# Designing a minibinder against Lamassu protein LmuA

An isoleucine on a helix of LmuA, a Lamassu protein from Bacillales, offers a nonpolar surface close to a glutamate and a serine. This is the site addressed by an 82-residue helical minibinder. All structures and binding effects described here are computed, and none has been measured.

Target sequence, possibly one domain of the protein: MDISSYPSLETYEARENTGSRSSNRLAMQISFAMWKIFELYQNEDFTVAMDCIDDVVIFKTSNENPTIVTYQLKTKDATTGNFELRKLIGDNVFLKMYDHIEKIDADVEEIYLITNNPLKFRKKTVNAERILFEKLDEDIKELIEENMSQSKVFADKGLSSKFIYSLVDMSFHNHREISQYKLNSLLMKEKIDISITAADALFNALQDILTTKQNYEFSLQDEFNTVLKKKSYSKTEFTSLLDNSKKINAYVLSFEDIRTNYKSKPLKLKEESLYRRAMASVKEKCNKSPNILQNINEDIFQYAKEQIDINDEITRIELVILLQSVFDDKINVELSKEEKEILYMQNIELALREG

Starting binder: SKQKKQAIETIRVALEIDPDNKDASRVLAMLLRAISAPEGEAKKMLEEAAKVIEPYIKRSSGEVRKIFEEAYERVKEIIKSL

The predicted pose of the binder on its target:
């Protein structure tokens, strides 16, 4: 994402630091961001910013007209109830939305208020999946306009056609499952054929990435461009994550699998310690530098899969012995005996689950 | 094929008796590789397996020795048929 495509951001200050939030509301905010990534992936070029400018921000990087979409989220853990309009006013919800008109009007295309429970004012309920603020009932619209009129710019710009309300079907109890479903749907649409275990690892990796972006702490003196880059996640980065999920073996091997399926005798305590350290070391090397082990992992996996297919009586223990014979001297990364064994066992378990 | 599987099974018995036997494990790996290898490479691997078995027979005794003697004979028969 090139920030120079958004002139309004050249003078934007990194002063919008979020206060303390409940872990449940932050988790739902991450799920919402994932849903937008999955919805946009096939048809848009985009960058997502977490907790920067607004709760979730989409930079659309279309070659013709780069634009910004902002999302302010208000979520409740309870599955019933409403967001009272006057309480939202007291919480400065609409003034925070109008700040985007003051600061980034030239670049912002849409300014969303997202809730997971309907809005309420007197006898009226707003529960639309998507409605422009200008189409809200007149008394609701007038109350919002009265609040936004506190902005000195309101006299000139009024109630912008950019303001949108949207009710989303998201709860504390369902947001993770819906997010997983949406990822799996995207994988199907992209014809990405990976194991359930690899898909779960991909989901957890994406969740961890967005959580890290959201939780990035910055000084009020930090330059906005630097803060924005730290809090941003691009379509290109997500494409790389998808590509890596096709090539990186998921960690399907537990220590219990080693004891139960790969050893004919109980392990001594020193042996257990060596294997536990080897498991951690292999995991670290795979995660830090996929290229360092990526090609050898692919070779081991393909060979293991072939041998399982043609050798219908081969056991796990025997397949490790065979892999040691073929690959011990071909691994050009310095690995201990136990680390090499973990690599072989991991690929055997992956080959068995994907066959 | 049937003879290669029989040689493998003979070495499996040795590994049941002594799972830490490095010579038996090395022979097993050579036999397993020979199953999927082209005939020329399979013969070379079996010749190397025989070279591993032969001196081990001299170092072993009892039931383990008998098992390795049987494995040696089976490997030699396979080599001869190739």
């Amino acid at each position: 994402m090139d920030i120079s495509s958004y002139p309004s951001l050249e003078t934007y200050e990194a002063r919008e630091n979020t206060g303390s939030r409940s872990s449940n509301r932050l988790a739902m905010q991450i799920s919402f961001a994932m849903w937008k990534i999955f919805e946009l992936y096939q048809n848009e070029d985009f960058t997502v910013a977490m907790d920067c400018i607004d709760d979730v921000v989409i930079f659309k990087t279309s070659n013709e007209n780069p634009t910004i979409v902002t999302y302010q989220l208000k979520t409740k853990d309870a599955t019933t109830g409403n967001f009272e309009l006057r309480k939202l006013i007291g919480d400065n919800v609409f003034l925070k939305m109008y700040d985007h008109i003051e600061k980034i009007d030239a670049d912002v295309e849409e300014i969303y208020l997202i809730t997971n429970n309907p809005l309420k004012f007197r006898k009226k309920t707003v529960n639309a999946e998507r409605i422009l603020f200008e189409k809200l009932d007149e008394d609701i619209k007038e109350l919002i306009e009265e609040n936004m009129s506190q902005s000195k710019v309101f006299a000139d710009k009024g109630l912008s056609s950019k303001f949108i309300y949207s009710l989303v079907d998201m709860s504390f109890h369902n947001h993770r499952e819906i997010s997983q479903y949406k990822l799996n749907s995207l994988l199907m649409k992209e014809k990405i054929d990976i194991s359930i275990t690899a898909a779960d690892a991909l989901f957890n990796a994406l969740q961890d990435i967005l959580t890290t972006k959201q939780n990035y702490e910055f000084s009020l003196q930090d330059e906005f461009n630097t803060v924005l880059k730290k809090k941003s996640y691009s379509k290109t980065e997500f494409t790389s994550l998808l590509d890596n999920s096709k090539k990186i073996n998921a960690y399907v091997l537990s220590f219990e699998d080693i004891r139960t399926n790969y050893k004919s005798k109980p392990l001594k305590l020193k042996e257990e310690s060596l294997y536990r350290r080897a498991m951690a070391s292999v995991k670290e090397k795979c995660n830090k530098s996929p290229n360092i082990l990526q090609n050898i992992n692919e070779d081991i996996f393909q060979y293991a899969k072939e041998q399982i297919d043609i050798n219908d009586e081969i056991t796990r223990i025997e397949l490790v012995i065979l892999l040691q014979s073929v690959f011990d001297d071909k691994i050009n990364v310095e690995l201990s005996k136990e680390e090499k064994e973990i690599l072989y066992m991991q690929n055997i378990e992956l080959a068995l689950r994907e066959g | 094929s049937k003879q290669k599987k029989q040689a493998i099974e003979t070495i499996r018995v040795a590994l049941e008796i002594d799972p830490d036997n490095k010579d038996a494990s090395r022979v097993l790996a050579m036999l397993l590789r020979a199953i999927s290898a082209p005939e020329g490479e399979a013969k070379k691997m079996l010749e190397e397996a025989a070279k591993v078995i032969e001196p081990y027979i001299k170092r072993s005794s009892g039931e383990v020795r008998k098992i390795f003697e049987e494995a040696y004979e089976r490997v030699k028969e396979i080599i001869k048929s190739l």

Initially, binder Ser25 and Ala29 rest against that isoleucine, target Ile321. Binder Leu32 and Arg33 cover target Leu322, while binder Arg12 pairs with target Glu313 and Glu318. Throughout, positions up to 82 belong to the binder and higher ones to the target.

## The surface around target Ile321

Q: What follows from changing alanine 29 to glycine in the binder's second helix?

A: Predicted affinity is about the same. Ala29 lies against target Ile321, whereas glycine, lacking a side chain, only grazes Ile321, Leu322 and Ser325. Binder Lys22 also comes near the like-charged target Lys337. The starting design is retained.

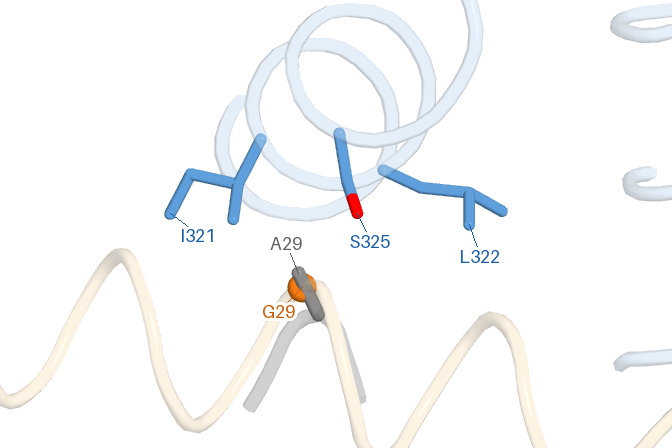
Alanine 29 to glycine, with the old side chain in gray, the new residue in orange and target Ile321, Leu322 and Ser325 in blue. Dashes in these pictures mark polar contacts in a single prediction; the discussion ignores those that don't recur across predictions.

Q: How does a mutant fare that combines alanine 29 to glycine, methionine 30 to leucine, isoleucine 35 to phenylalanine and lysine 58 to alanine?

A: It is predicted to bind much more tightly and becomes the best design so far. In the second helix, Phe35 settles against target Asn311, which Ile35 hardly reaches. Gly29 and Leu30 make only glancing contact, and position 58 in the third helix has no steady partner before or after. Binder Leu28 gains packing with Ile321, and Arg33 with Ser325. The broad aromatic ring may help, but no substitution can be credited individually.

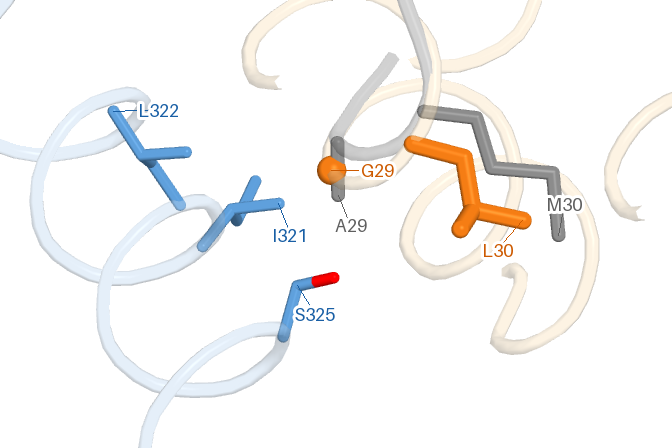
Alanine 29 to glycine and methionine 30 to leucine, beside target Ile321, Leu322 and Ser325.

Q: What is the effect of leucine 15 to isoleucine in the first helix?

A: The predicted effect is negative, so Leu15 stays. Leucine brushes target Ile321, while isoleucine makes no steady contact. Branching nearer the backbone may suit this helical position less well.

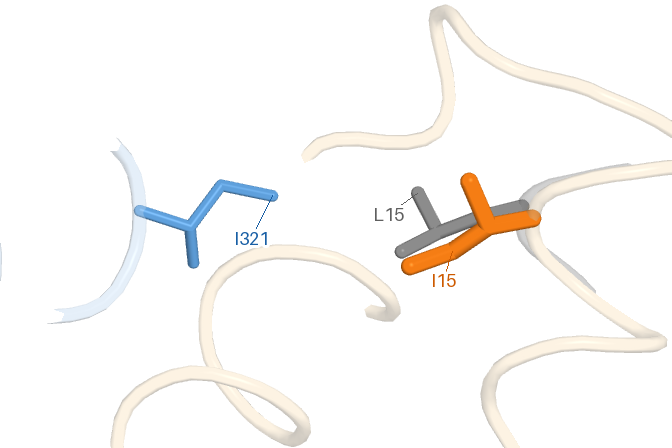
Leucine 15 to isoleucine, with target Ile321.

Q: What happens on changing leucine 28 to methionine in the second helix?

A: Predicted affinity increases, and Met28 is carried forward. Leucine contacts target Glu318 and Ile321; methionine keeps only Ile321, while binder Phe35 gains contact with Ile310. The flexible, unbranched side chain may let the helix settle more comfortably.

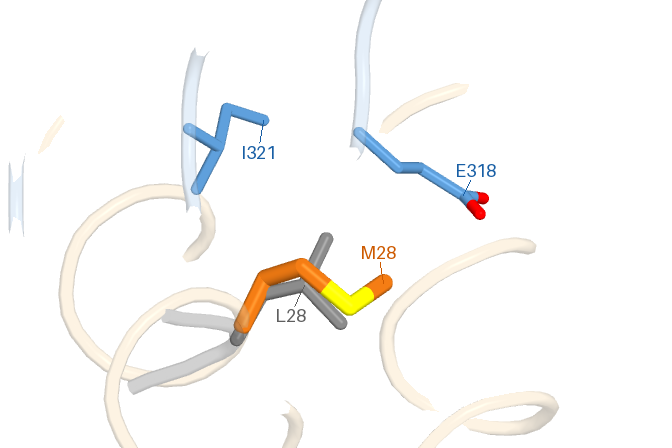
Leucine 28 to methionine, beside target Glu318 and Ile321.

## The polar contacts and their neighbors

Q: How does serine 36 to histidine, further along the second helix, affect the design?

A: This mutant is predicted to bind more weakly and is set aside. Histidine preserves contact with target Ile310 but loses serine's hydrogen bond to Gln307. Binder Asp20 loses its salt bridge to Lys265, and Pro19 and Phe35 lose their packing with Ser264 and Ile310, respectively. A small hydroxyl group seems to fit where a bulky ring shifts the binder.

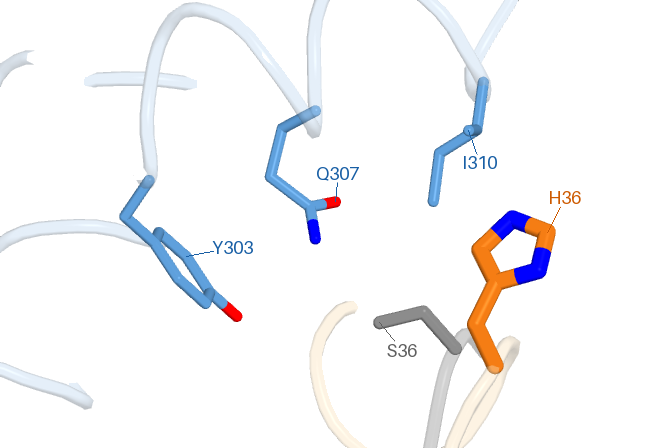
Serine 36 to histidine, with target Tyr303, Gln307 and Ile310.

Q: What comes of combining leucine 15 to phenylalanine, proline 19 to glutamate, arginine 33 to tyrosine and phenylalanine 35 to asparagine?

A: Predicted affinity decreases sharply, and none is kept. The mutant cannot be placed reliably on the target, so its contacts are unknown. In the best design so far, Leu15 grazes Ile321, loop residue Pro19 meets Ser264 and Lys265, and Phe35 covers Ile310 and Asn311. Arg33 lies along Leu322 and Val326 and hydrogen-bonds to Ser325. Disturbing any of these could contribute.

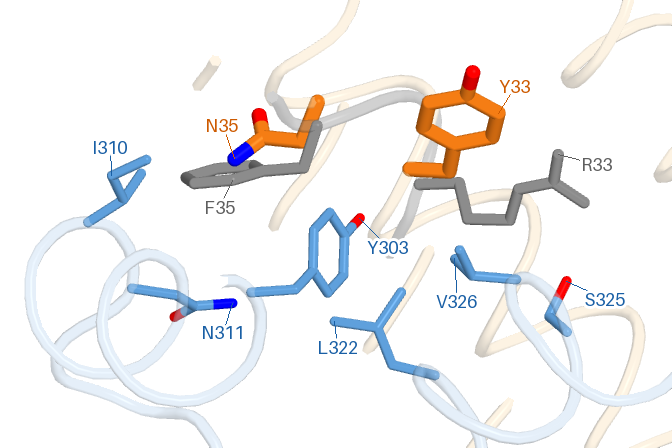
Arginine 33 to tyrosine and phenylalanine 35 to asparagine, overlaid on the earlier design's pose near target Ile310, Asn311, Leu322, Ser325 and Val326.

Q: What does arginine 12 to tyrosine do in the first helix?

A: The predicted effect is strongly negative, and Arg12 remains. Arginine forms a salt bridge with target Glu318, whereas the mutant has no dependable binding arrangement. Tyrosine is neutral, so the lost charge pairing is a likely cause.

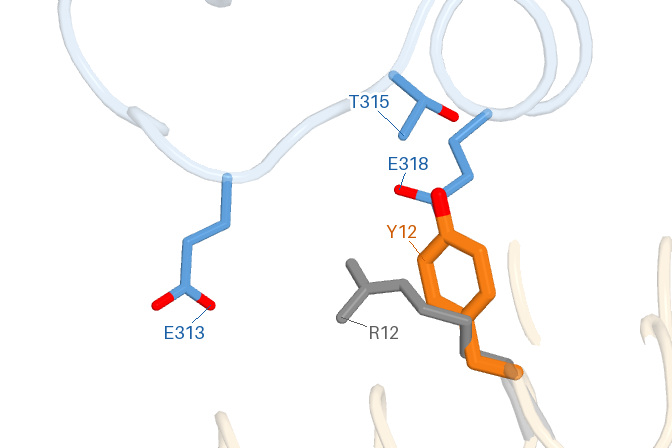
Arginine 12 to tyrosine, overlaid on the earlier design's pose beside target Glu313, Thr315 and Glu318.

Q: How do arginine 12 to lysine, leucine 15 to glutamate, serine 25 to valine and serine 36 to threonine fare together?

A: The mutant is predicted to bind far more weakly and is dropped. Its placement is too uncertain to assign contacts. The substitutions involve the salt bridge to target Glu318, the light contacts of Leu15 and Ser25 with Ile321, and the hydrogen bond to Gln307. This mutant alone cannot separate their effects.

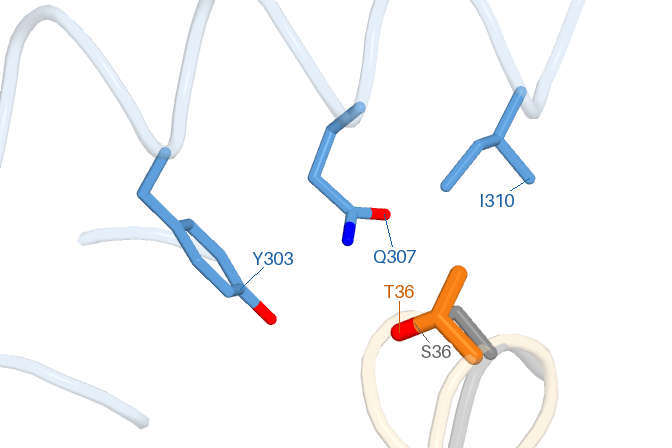
Serine 36 to threonine, overlaid on the earlier design's pose with target Tyr303, Gln307 and Ile310.

Q: What results from arginine 12 to lysine, proline 19 to glutamine, leucine 30 to tyrosine and arginine 33 to lysine?

A: Predicted affinity decreases greatly, leaving the best design so far unchanged. No trustworthy pose emerges. Lysine keeps the positive charge but has less reach and fewer hydrogen-bonding groups than arginine, which could matter at target Glu318 and Ser325. Replacing Pro19 beside Lys265, or Leu30 near Ser325, could also be responsible.

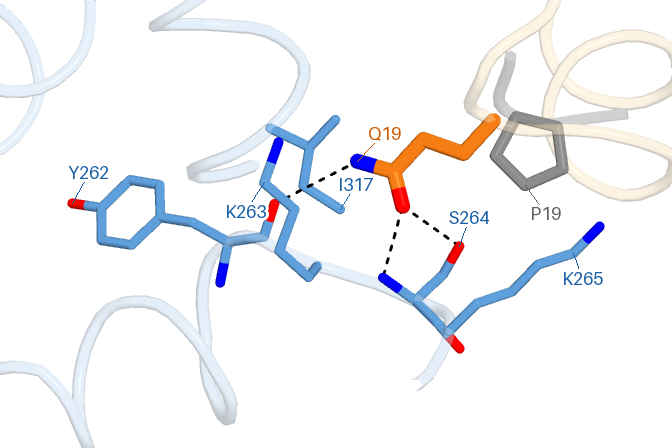
Proline 19 to glutamine, with target Tyr262, Lys263, Ser264, Lys265 and Ile317.

## The nonpolar patch at target Ile321 and Leu322

Q: What does leucine 15 to glutamate do by itself?

A: It has a large negative predicted effect and is not adopted. Leucine's light touch on target Ile321 gives way to an uncertain pose. A charge may be poorly tolerated in this nonpolar setting, or may disturb the binder's own fold. This substitution could suffice to explain the earlier combination containing it.

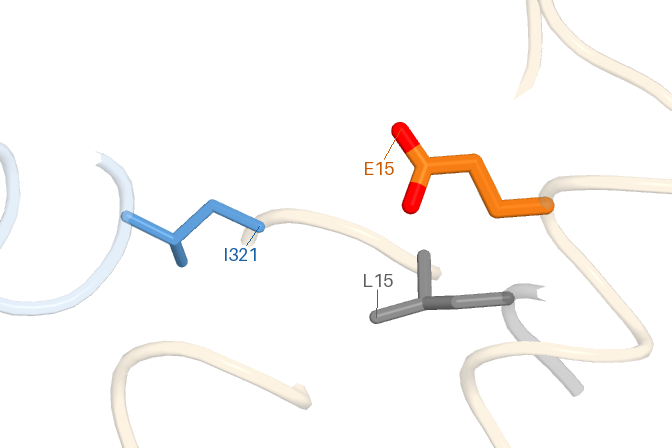
Leucine 15 to glutamate, with target Ile321.

Q: How does the design respond to serine 25 to isoleucine in the second helix?

A: The mutant is predicted to bind more tightly and becomes the best design so far. Ser25 by now only skims target Ile321, whereas isoleucine nestles against it, although binder Pro19 loosens its contact with Ser264. Matching one nonpolar side chain with another probably accounts for the gain.

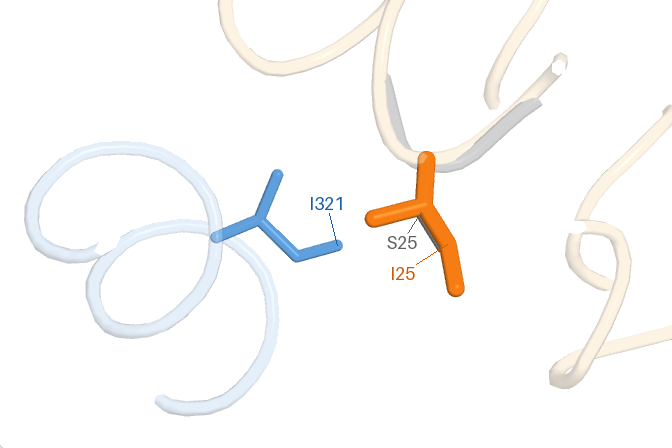
Serine 25 to isoleucine, beside target Ile321.

Q: One helical turn along, what is the effect of glycine 29 to serine?

A: Predicted affinity decreases steeply, so Gly29 stays. Serine still grazes target Ile321 and Ser325, but no longer Leu322. Binder Ile25 loses its packing with Ile321, and Arg33 loses its packing with Ser325 and its hydrogen bond to that residue's backbone. New contacts, from binder Lys5 to Asp312, Arg12 to the Glu313 backbone and Met28 to Glu318, do not compensate. Since alanine and glycine fare alike in the starting design, the hydroxyl may be what unsettles the helix.

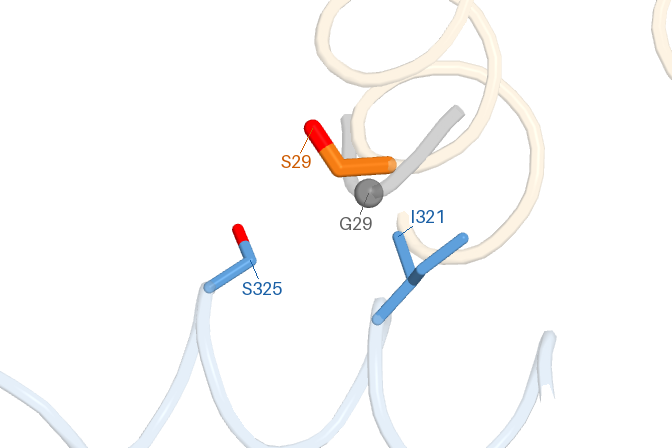
Glycine 29 to serine, with target Ile321 and Ser325.

Q: What happens with proline 19 to leucine, glycine 29 to aspartate, leucine 32 to glutamine and phenylalanine 35 to isoleucine?

A: Much weaker binding is predicted, and the mutant is discarded. Its position on the target is unresolved. Beforehand, Leu32 lies against Ile314, Glu318 and Leu322, with Gly29 close to Ile321. Polar replacements plausibly suit this largely nonpolar surface poorly, though losing the Phe35 ring beside Ile310, or the rigid Pro19, may also count.

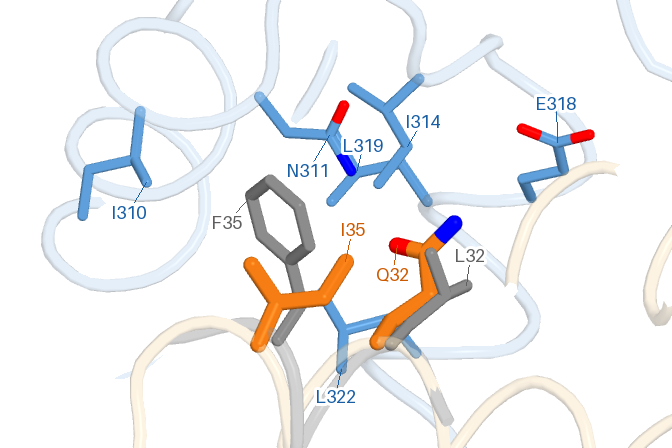
Leucine 32 to glutamine and phenylalanine 35 to isoleucine, overlaid on the earlier design's pose near target Ile310, Asn311, Ile314, Glu318 and Leu322.

## The fourth helix and the interface as a whole

Q: What follows from glutamate 73 to alanine in the fourth helix?

A: Predicted affinity is essentially unchanged, and Glu73 is retained. Neither side chain makes steady contact with the target, which probably explains why removing the charge matters little.

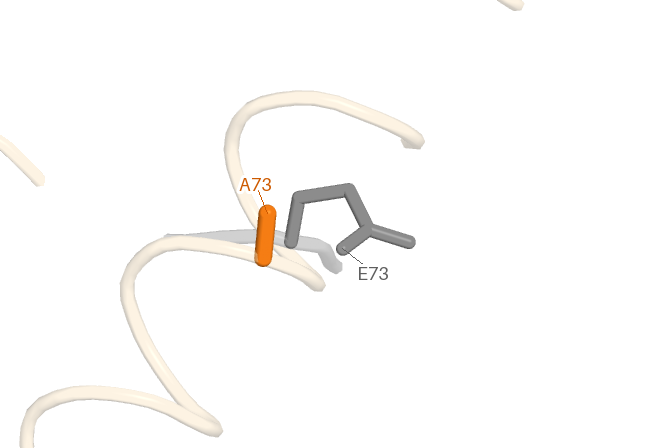
Glutamate 73 to alanine, with no target residue close enough to draw.

The best design overall carries Ile25, Met28, Gly29, Leu30, Phe35 and Ala58, and is predicted to bind much more tightly than the starting design, with a confidently modelled interface.

Final binder: SKQKKQAIETIRVALEIDPDNKDAIRVMGLLLRAFSAPEGEAKKMLEEAAKVIEPYIARSSGEVRKIFEEAYERVKEIIKSL

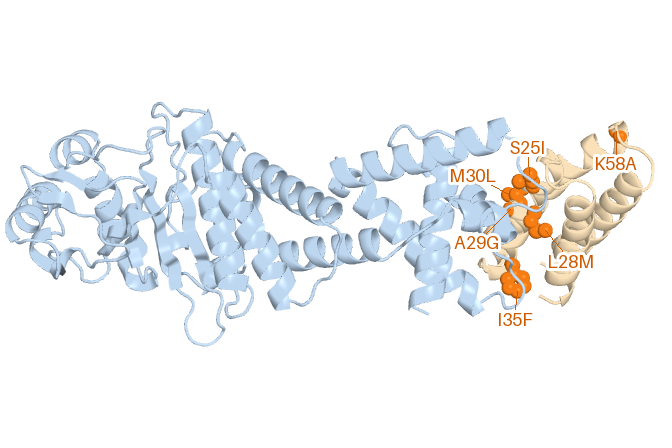
The final complex, with the target pale blue, the binder pale orange and side chains that differ from the start as orange spheres.

## What the LmuA site asks of a binder

The predictions favor a second helix with a nonpolar face: binder Ile25 and Met28 against target Ile321, Leu32 against Ile314 and Leu322, and aromatic Phe35 against Ile310 and Asn311. Position 29 is best kept small and free of polar groups, and leucine is the preferred residue among those tried at 15.

Around this face, they favor salt bridges from binder Arg12 to target Glu318 and from Asp20 to Lys265, with hydrogen bonds from Arg33 to Ser325 and from the small Ser36 to Gln307. The roles of Asp20, Leu32, Arg33 and Phe35 are less certain, since none is changed alone.

The predictions argue against tyrosine at binder position 12, isoleucine or glutamate at 15, serine at 29 and histidine at 36.